A phenylalanine on a helix, with acidic and basic side chains for neighbours, was the most distinctive residue of this site on a NIPSNAP domain-containing protein from a Verrucomicrobiota bacterium. The binder was an antibody Fv, with its heavy chain (HC) and light chain (LC) each numbered sequentially. All structures and binding effects described here were computed rather than measured.

Target sequence: MIVATIYYFDAPVEAGFLEFFEKTVNPAAIGSGATVLAYFTTEHSENTFPALPVREGENVFVWFARFNDAAAYERHIAALTQFPRWRDEISKELARCLKRPPEILKLWPTTRSLL

Starting binder: VH: DVQLQESGPSLVKPSQTLSLTCSVTGDSVSSGLWSWIRKFPGNRLEYMGYVFYRGSTNYNPSLKSRISITRDTSKNQYYLDLNSVTTEDTATYYCANDDFDYWGQGTLVTVSA VL: DIVLTQSPATLSVTPGNSVSLSCRASQSISNYLHWYQQKSHESPRLLIKAASTRVSGIPSRFSGSGSGTDFTLSINSVETEDFGMYFCQQFNTLPYTFGGGTKLEIK

Co-folded model of the target and the binder:
């Protein structure tokens, strides 16, 4: 199971957030059972296919993690929310960075996926 | 190689404001959380609070509205202001990073008339 | 606030012997406890993270154990550079709190 977590910002993603994610958010996620695959920021070129329902102009940081199944993801969320630094510091400071609550996309790789 | 260094006056009179600076090298205060801790005579340590790189703060309730922690990302520094000090605020003051694996050397501040 | 009680207050040991330092929490803090060493005129040095994880560069003679309310720092074959103060610190609940310390001194 692949989970994409999408963060939205009011301004282009700043270097300070990238460091905060890499030094603090990512280790907490890994320590709580996530296998972090990759993370990305918005590339702001115009969409080449304008009929697509994409959110042009959004400032996004997205990261992808693998879990064995939905139960493993729920255990990860439980462990993360019980971790005091996440509960009391990291999640609160993360929320203050964001334009809105994170969006979560749960995905299953297809049979020919490289994941 | 992260280094933190406290600076400021070593003597402050009662009722005044204690003001300290933490200078950071090898890391940037434009990311992460940055803390102040103090050690009283008799070896009692107290966590005072932190400032987040975006300016938000979290303070020990025991210090209530007396404490202010701020930062200046252009100078790579963050600051402690403690208002209305008494002799009970005499302590060695430390700055530290968010994982507490890097601490400053500490600066002794004495509050006396 | 969570109270951390360290015992003994002072521990005298001959170099080469092993010791255990105790930290007891007033309520369960799971494994969310750090151990620090502080020598005279120095800043605290983080030794053990989250009850049992030794910090990189810390000698293997240091180890931590415990969970819940009872925690132990063990030093096998104490060396002369190990003398000083040892503090525990909980990070389960804000405000973070520290123990009163144990002084490790030469017998």
């Amino acid at each position: 199971m692949i989970v994409a977590t999408i963060y939205y910002f009011d301004a282009p993603v700043e270097a300070g957030f990238l460091e905060f994610f890499e030094k603090t958010v990512n280790p907490a996620a890994i320590g709580s059972g996530a296998t972090v695959l990759a993370y990305f920021t918005t590339e702001h070129s115009e969409n080449t296919f304008p009929a697509l329902p994409v959110r042009e102009g959004e400032n996004v940081f997205v990261w992808f993690a693998r879990f064995n199944d939905a139960a493993a993801y729920e255990r990860h969320i439980a462990a993360l929310t019980q971790f005091p630094r996440w509960r009391d510091e990291i999640s609160k400071e993360l929320a203050r960075c964001l334009k809105r609550p994170p969006e979560i996309l749960k995905l299953w790789p297809t049979t020919r996926s490289l994941l | 190689d992260v280094q933190l260094q406290e600076s400021g006056p070593s003597l402050v009179k009662p009722s005044q404001t204690l003001s300290l600076t933490c200078s950071v090298t090898g890391d940037s205060v434009s990311s992460g959380l940055w803390s102040w801790i103090r050690k009283f005579p008799g070896n009692r340590l107290e966590y005072m609070g932190y400032v987040f790189y975006r300016g938000s703060t979290n303070y020990n309730p025991s210090l209530k509205s007396r404490i202010s922690i701020t930062r200046d990302t252009s100078k790579n520094q963050y600051y402690l202001d403690l208002n209305s000090v008494t002799t009970e605020d005499t302590a060695t003051y430390y700055c530290a990073n968010d994982d507490f694996d890097y601490w400053g050397q500490g600066t002794l501040v004495t509050v006396s008339a | 606030d969570i109270v951390l009680t360290q015992s003994p207050a002072t521990l005298s040991v001959t170099p080469g012997n092993s010791v255990s330092l105790s930290c007891r929490a007033s309520q369960s803090i799971s494994n969310y406890l750090h151990w620090y060493q502080q020598k005279s005129h120095e800043s605290p040095r983080l030794l053990i993270k989250a009850a049992s994880t030794r910090v990189s560069g810390i000698p293997s003679r240091f180890s931590g154990s415990g969970s819940g309310t009872d925690f132990t720092l063990s030093i096998n074959s104490v060396e002369t550079e190990d003398f000083g103060m040892y503090f525990c610190q909980q990070f389960n609940t804000l405000p973070y709190t520290f123990g009163g310390g144990t002084k490790l001194e030469i017998k």

That phenylalanine, target F20, lay against HC F52 and Y53. Around it, HC D27, R54 and D99 formed salt bridges with target K23, E14 and R85, respectively. The LC covered the target stretch from F83 to E89.

For binding to the target, HC L33Y/F52Y was predicted to be very harmful. In the template, meaning the best design so far, HC L33 grazed target R85 and E93, while HC F52 rested against F20, E93 and C97. The mutant could not be placed reliably, so it offered no new contacts to inspect. Both edits added hydroxyls, which are costly to bury without a partner, but neither could be singled out.

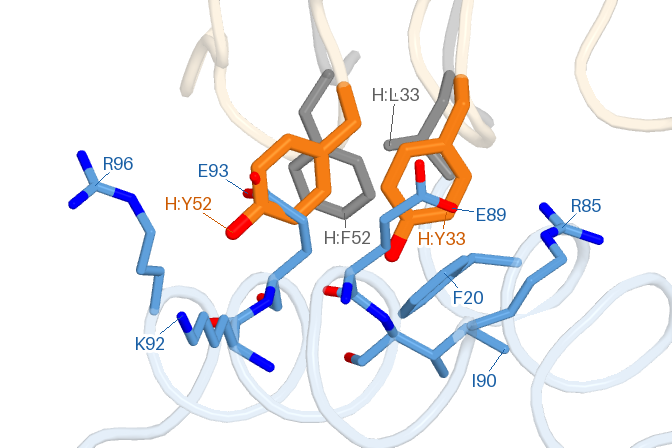
HC L33Y/F52Y is laid onto the template's pose, with old side chains gray, new ones orange and target residues, including F20, E89 and E93, blue. The close-ups each come from a single predicted structure, whose polar contacts are dashed; some don't hold up in repeat predictions, and the text doesn't count them.

For the HC S30P/Y53T mutant, predicted binding deteriorated sharply. HC S30 had only brushed target G16, whereas HC Y53 had covered G16 and F20 and hydrogen-bonded to the F17 backbone. No dependable pose emerged. Proline may have constrained the loop, or threonine may have been a poor substitute for the ring.

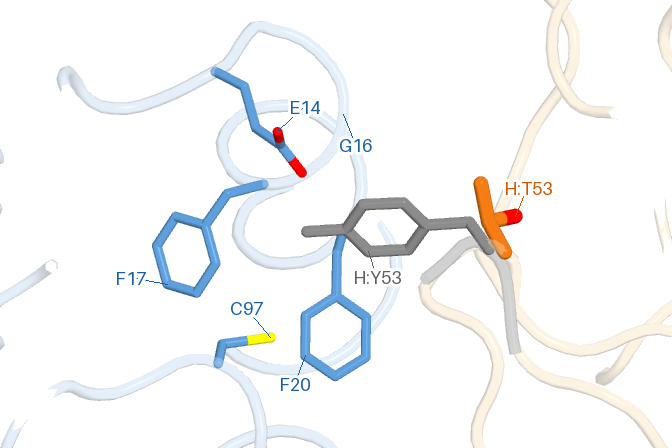
HC Y53T is laid onto the template's pose near target G16, F17 and F20.

The binder bearing HC V29I was predicted to stick to the target better than the template. Neither valine nor isoleucine at this CDR-H1 position made steady contact with the target, and a backbone hydrogen bond between HC D98 and target R85 disappeared. The contacts therefore did not explain the gain, though the extra carbon might have helped support the loop. This mutant became the template.

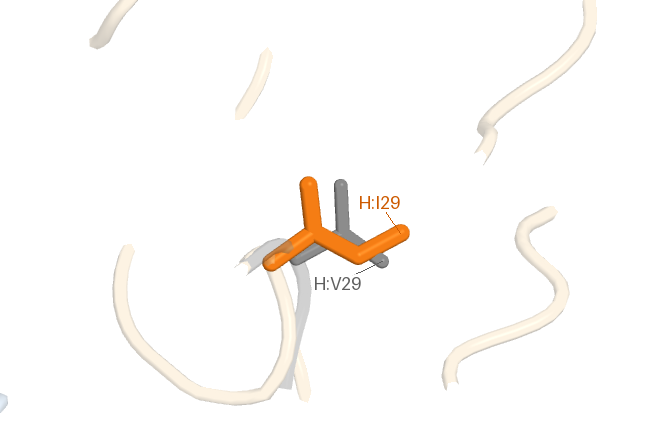
HC V29I is shown with no target residue close enough to draw.

HC S31N/L33Q, applied to this template, yielded a far looser binder in the prediction. HC S31 had nestled against target G16 and E19, hydrogen-bonding to the backbone of G16 and F20. HC L33 had lightly touched target F20, R85, E89 and E93. With no trustworthy pose, the cause stayed open: asparagine may have crowded the serine's niche, or glutamine may have been too polar beside F20.

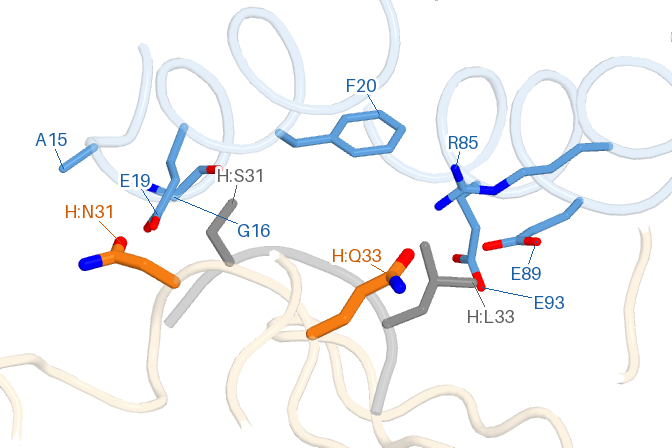
HC S31N/L33Q appears with target G16, E19, F20 and E93.

The HC Y50I/LC L94G mutant was modelled as engaging the target much less strongly than the template did. HC Y50 had lain along target E89 and E93 and hydrogen-bonded to E93, while LC L94 had leaned on target D88. The mutant found no convincing placement. Isoleucine could not supply that hydrogen bond, and glycine removed a side chain while making CDR-L3 more flexible, so either edit could have contributed.

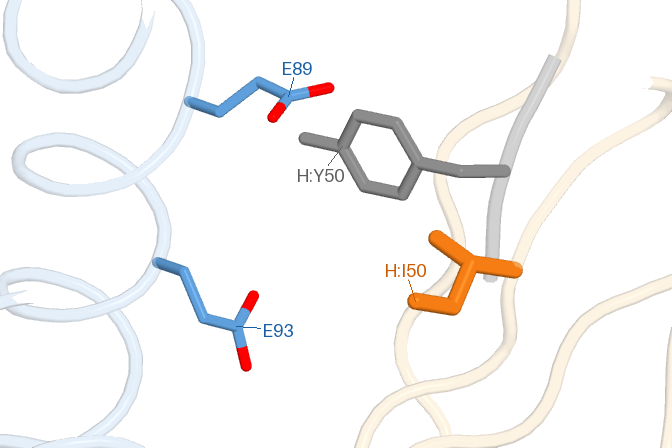
HC Y50I is shown beside target E89 and E93.

The HC Y53R/LC Y32L mutant's predicted engagement with the target faded severely. It lost the HC ring that covered target G16 and F20 and the LC ring that met target F83 and P84, and its pose was uncertain. Aromatic faces often fit well against glycine, proline and other rings, so poorer packing was a plausible cause at either position.

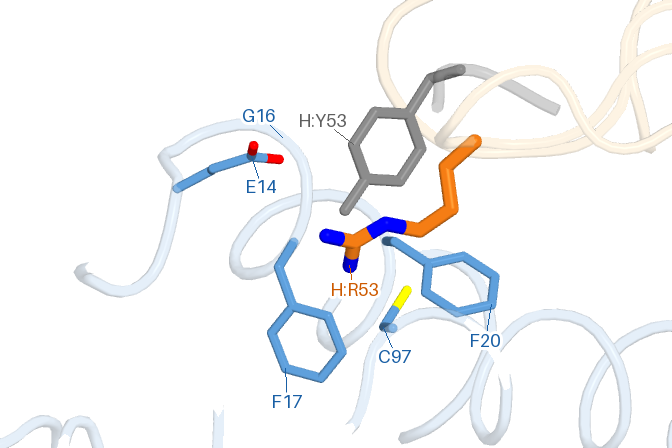
HC Y53R is laid onto the template's pose near target E14, G16 and F20.

For binding to the target, HC S30T was computed to be harmful. Serine at this CDR-H1 position had skimmed target G16, and threonine skimmed both G16 and E19. So small a change in contacts did not explain the loss, although a branched side chain may have suited the loop less well.

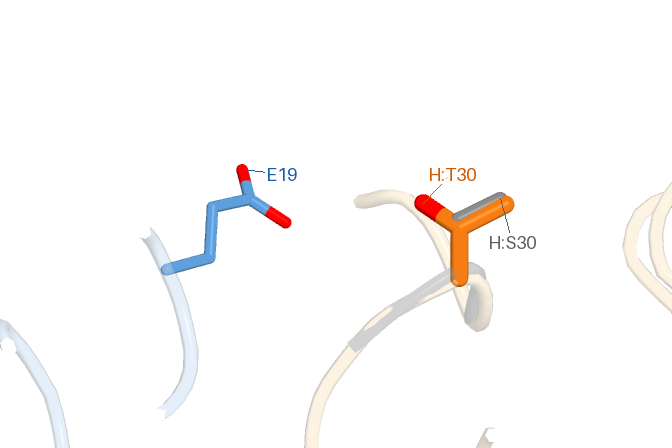
HC S30T is shown next to target E19.

For the HC D98L/LC L94Y mutant, expected binding deteriorated greatly. In the template, HC D98 in CDR-H3 formed a salt bridge with target R85, and LC L94 sat against target D88. No reliable complex was obtained. Either the missing charge or the bulkier LC side chain could have been responsible, and this pair alone could not distinguish them.

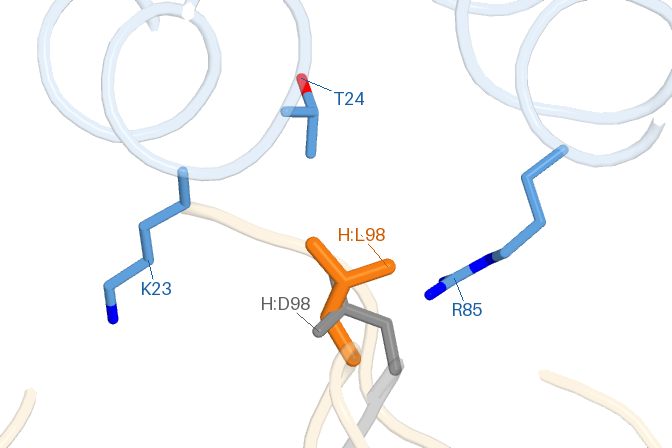
HC D98L appears with target K23, T24 and R85.

The binder bearing HC L33A was predicted to stick to the target far worse than the template. Leucine had made only glancing contact with target F20, R85, E89 and E93, yet shortening it left no credible pose. Because this edit came alone, it suggested that nonpolar bulk here mattered, perhaps to fill space or brace neighbouring loops. Light contact did not make a residue dispensable.

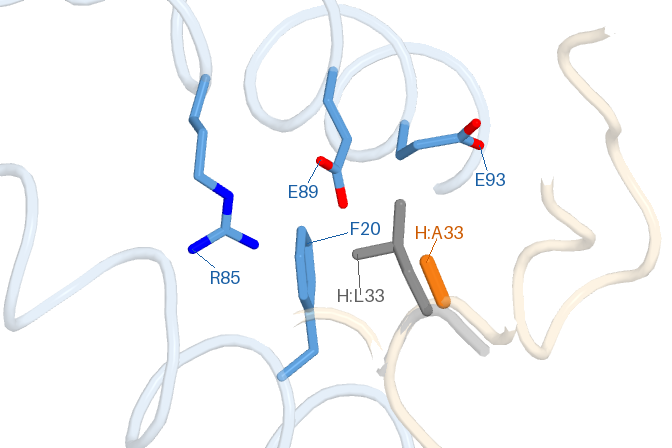
HC L33A is shown among target F20, R85, E89 and E93.

HC D27N/L33T yielded what was predicted to be a much looser binder. HC D27 had paired with target K23 while sitting near the like charge of E19, so neutralizing it would have removed both an attraction and a repulsion. Threonine made HC position 33 smaller and more polar. The pose was unresolved, and although the alanine result cast suspicion on L33T, the edits were not separated.

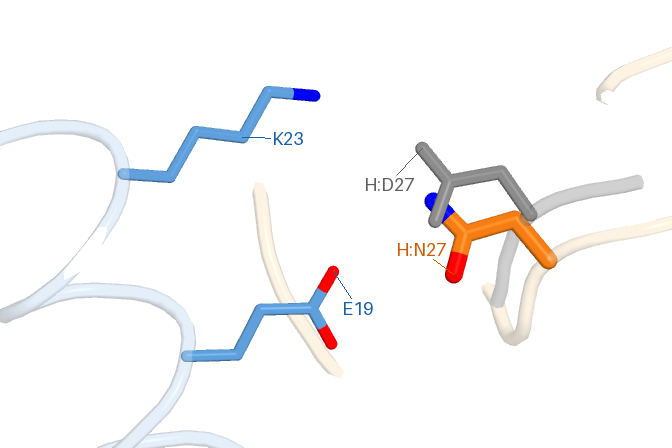
HC D27N is shown with target E19 and K23.

The LC T93V/Y96F mutant engaged the target far less strongly than the template did, according to the prediction. In CDR-L3, T93 had just reached target R87, while Y96 had pressed against target E89 and hydrogen-bonded to it. The mutant had no well-defined pose. Losing the tyrosine hydroxyl, a good donor for a carboxylate, was a reasonable explanation, though T93V may have contributed.

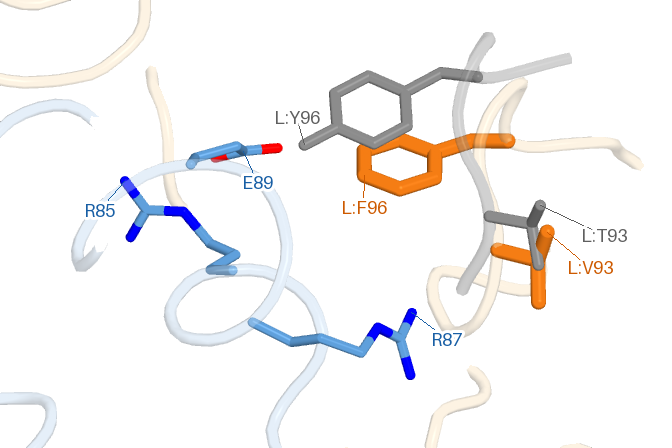
LC T93V/Y96F appears with target R85, R87 and E89.

The HC Y53N mutant's computed engagement with the target remained about steady. The binder shifted, and asparagine settled against target E93 in place of the tyrosine's contacts with G16, F17 and F20. HC S31 lost its hold on target G16 and the F20 backbone. In exchange, HC L33 packed against target R85, HC F52 met E89, and HC Y50 hydrogen-bonded to E89. These gains apparently offset the losses, so the ring was not essential, and its removal alone need not explain the earlier Y53T and Y53R pairs. The template kept its tyrosine.

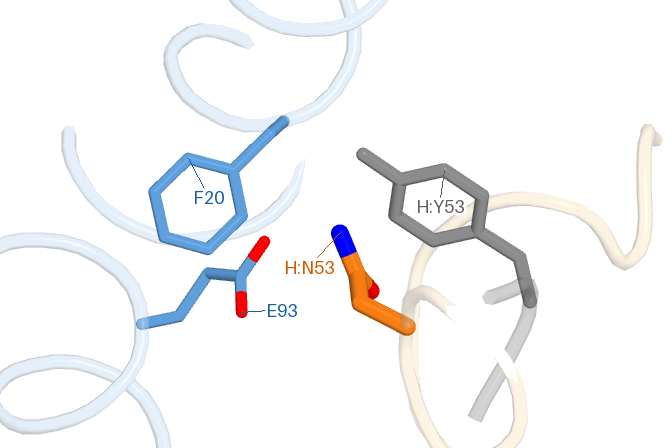
HC Y53N is shown near target F20 and E93, with the old binder laid onto the new pose.

For binding to the target, HC L33F/LC T93E was predicted to be beneficial. Where leucine had only grazed the surface, HC F33 packed against target F20, E89 and E93. LC E93 stayed in light contact with target R87 and also brushed D88. Elsewhere, packing was lost between HC Y50 and target E93 and between LC F91 and target R85.

A large nonpolar ring plausibly filled HC position 33 better, consistent with the poor results of mutants carrying smaller or more polar residues there. The earlier tyrosine had brought a hydroxyl and had come with HC F52Y. Still, neither new edit was tested alone, and both entered the template.

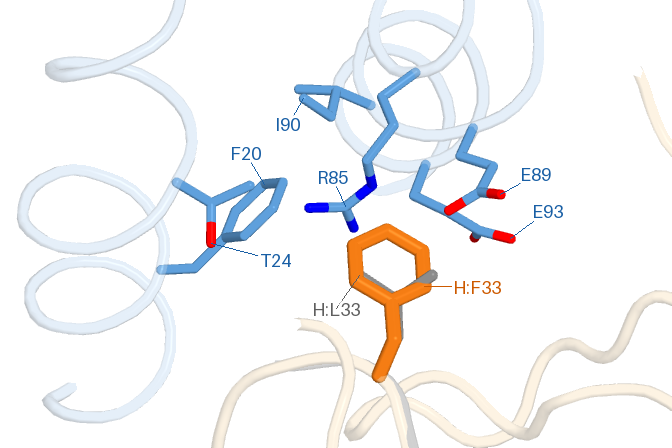
HC L33F is shown among target F20, R85, E89 and E93.

For the HC S56D/LC N92L mutant, modelled binding deteriorated steeply. HC S56 had hydrogen-bonded to target E93 and rested on R96, while LC N92 had shared a backbone hydrogen bond with target R87. The mutant could not be positioned with confidence. Aspartate may have been repelled by target E93 despite the nearby arginine, and leucine may have disturbed CDR-L3.

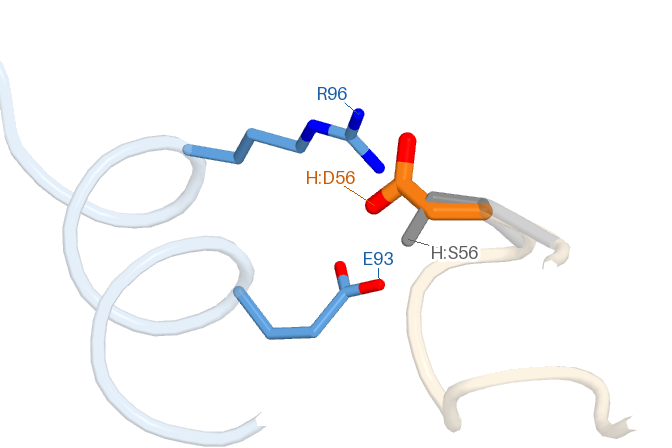
HC S56D is shown beside target E93 and R96.

The binder bearing HC D98L/F100Q was expected to stick to the target better than the template. HC L98 gave up the salt bridge to target R85 and made no steady contact, while HC Q100 lightly touched target K23, where phenylalanine had had no lasting partner. Packing appeared elsewhere: HC Y50 on target E93, LC F91 on F83, and LC Y96 on E89. The altered CDR-H3 may thus have let the rest of the interface settle. Both edits were carried forward. In hindsight, LC L94Y looked the likelier problem in the earlier D98L pair, although the template had since changed.

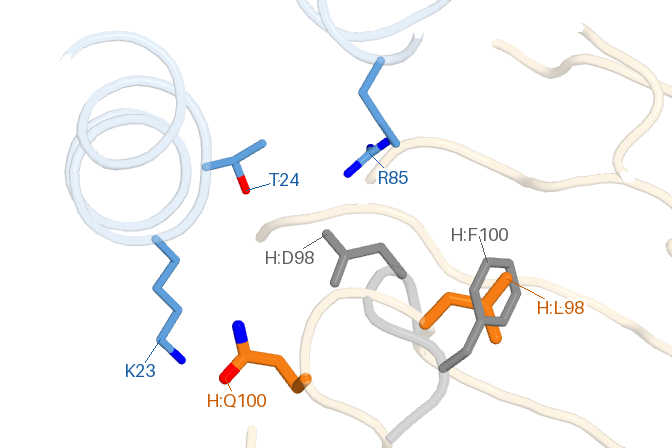
HC D98L/F100Q appears with target K23, T24 and R85.

HC Q100D, applied to this template, yielded a binder of roughly equivalent predicted strength. Aspartate turned glutamine's faint contact with target K23 into a salt bridge, but HC D27 lost its own bridge to that lysine. The lysine seemed simply to have changed partners, and the template kept Q100.

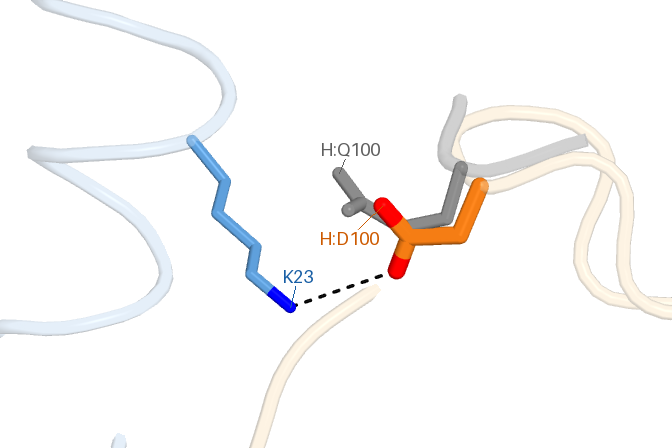
HC Q100D is shown with target K23.

The best design overall carried HC V29I/L33F/D98L/F100Q and LC T93E. It was predicted to bind far better than the starting binder, with a confidently modelled interface.

Final binder: VH: DVQLQESGPSLVKPSQTLSLTCSVTGDSISSGFWSWIRKFPGNRLEYMGYVFYRGSTNYNPSLKSRISITRDTSKNQYYLDLNSVTTEDTATYYCANLDQDYWGQGTLVTVSA VL: DIVLTQSPATLSVTPGNSVSLSCRASQSISNYLHWYQQKSHESPRLLIKAASTRVSGIPSRFSGSGSGTDFTLSINSVETEDFGMYFCQQFNELPYTFGGGTKLEIK

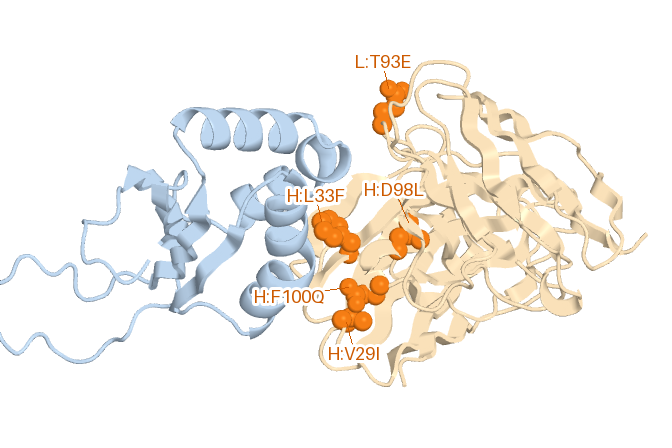
The whole final complex is shown with the target pale blue, the binder pale orange and the side chains that differ from the start as orange spheres.

Against this target, the predictions favored an aromatic cluster over target F20, E89 and E93, built from HC F33, Y50 and F52. The clearest preference was for nonpolar bulk at HC position 33. A small serine at HC 31 and tyrosine at HC 53 reached the nearby target backbone, although asparagine at 53 was tolerated in a shifted pose. Hydroxyls served the target's glutamates, with HC Y50 and S56 bonding to E93 and LC Y96 to E89. The rings of LC Y32 and F91 covered target F83, and HC D27, R54 and D99 supplied opposite charges for target K23, E14 and R85.

Among positions with little direct contact, the predictions favored isoleucine at HC 29, serine over threonine at HC 30, and HC L98 together with Q100. A second acid for target K23 brought no predicted gain. The predictions argued against shrinking HC 33 and, less certainly because the edits came in pairs, against making it polar, removing the hydroxyls that met the glutamates, placing an acid at HC 56, or replacing LC L94 with glycine or tyrosine.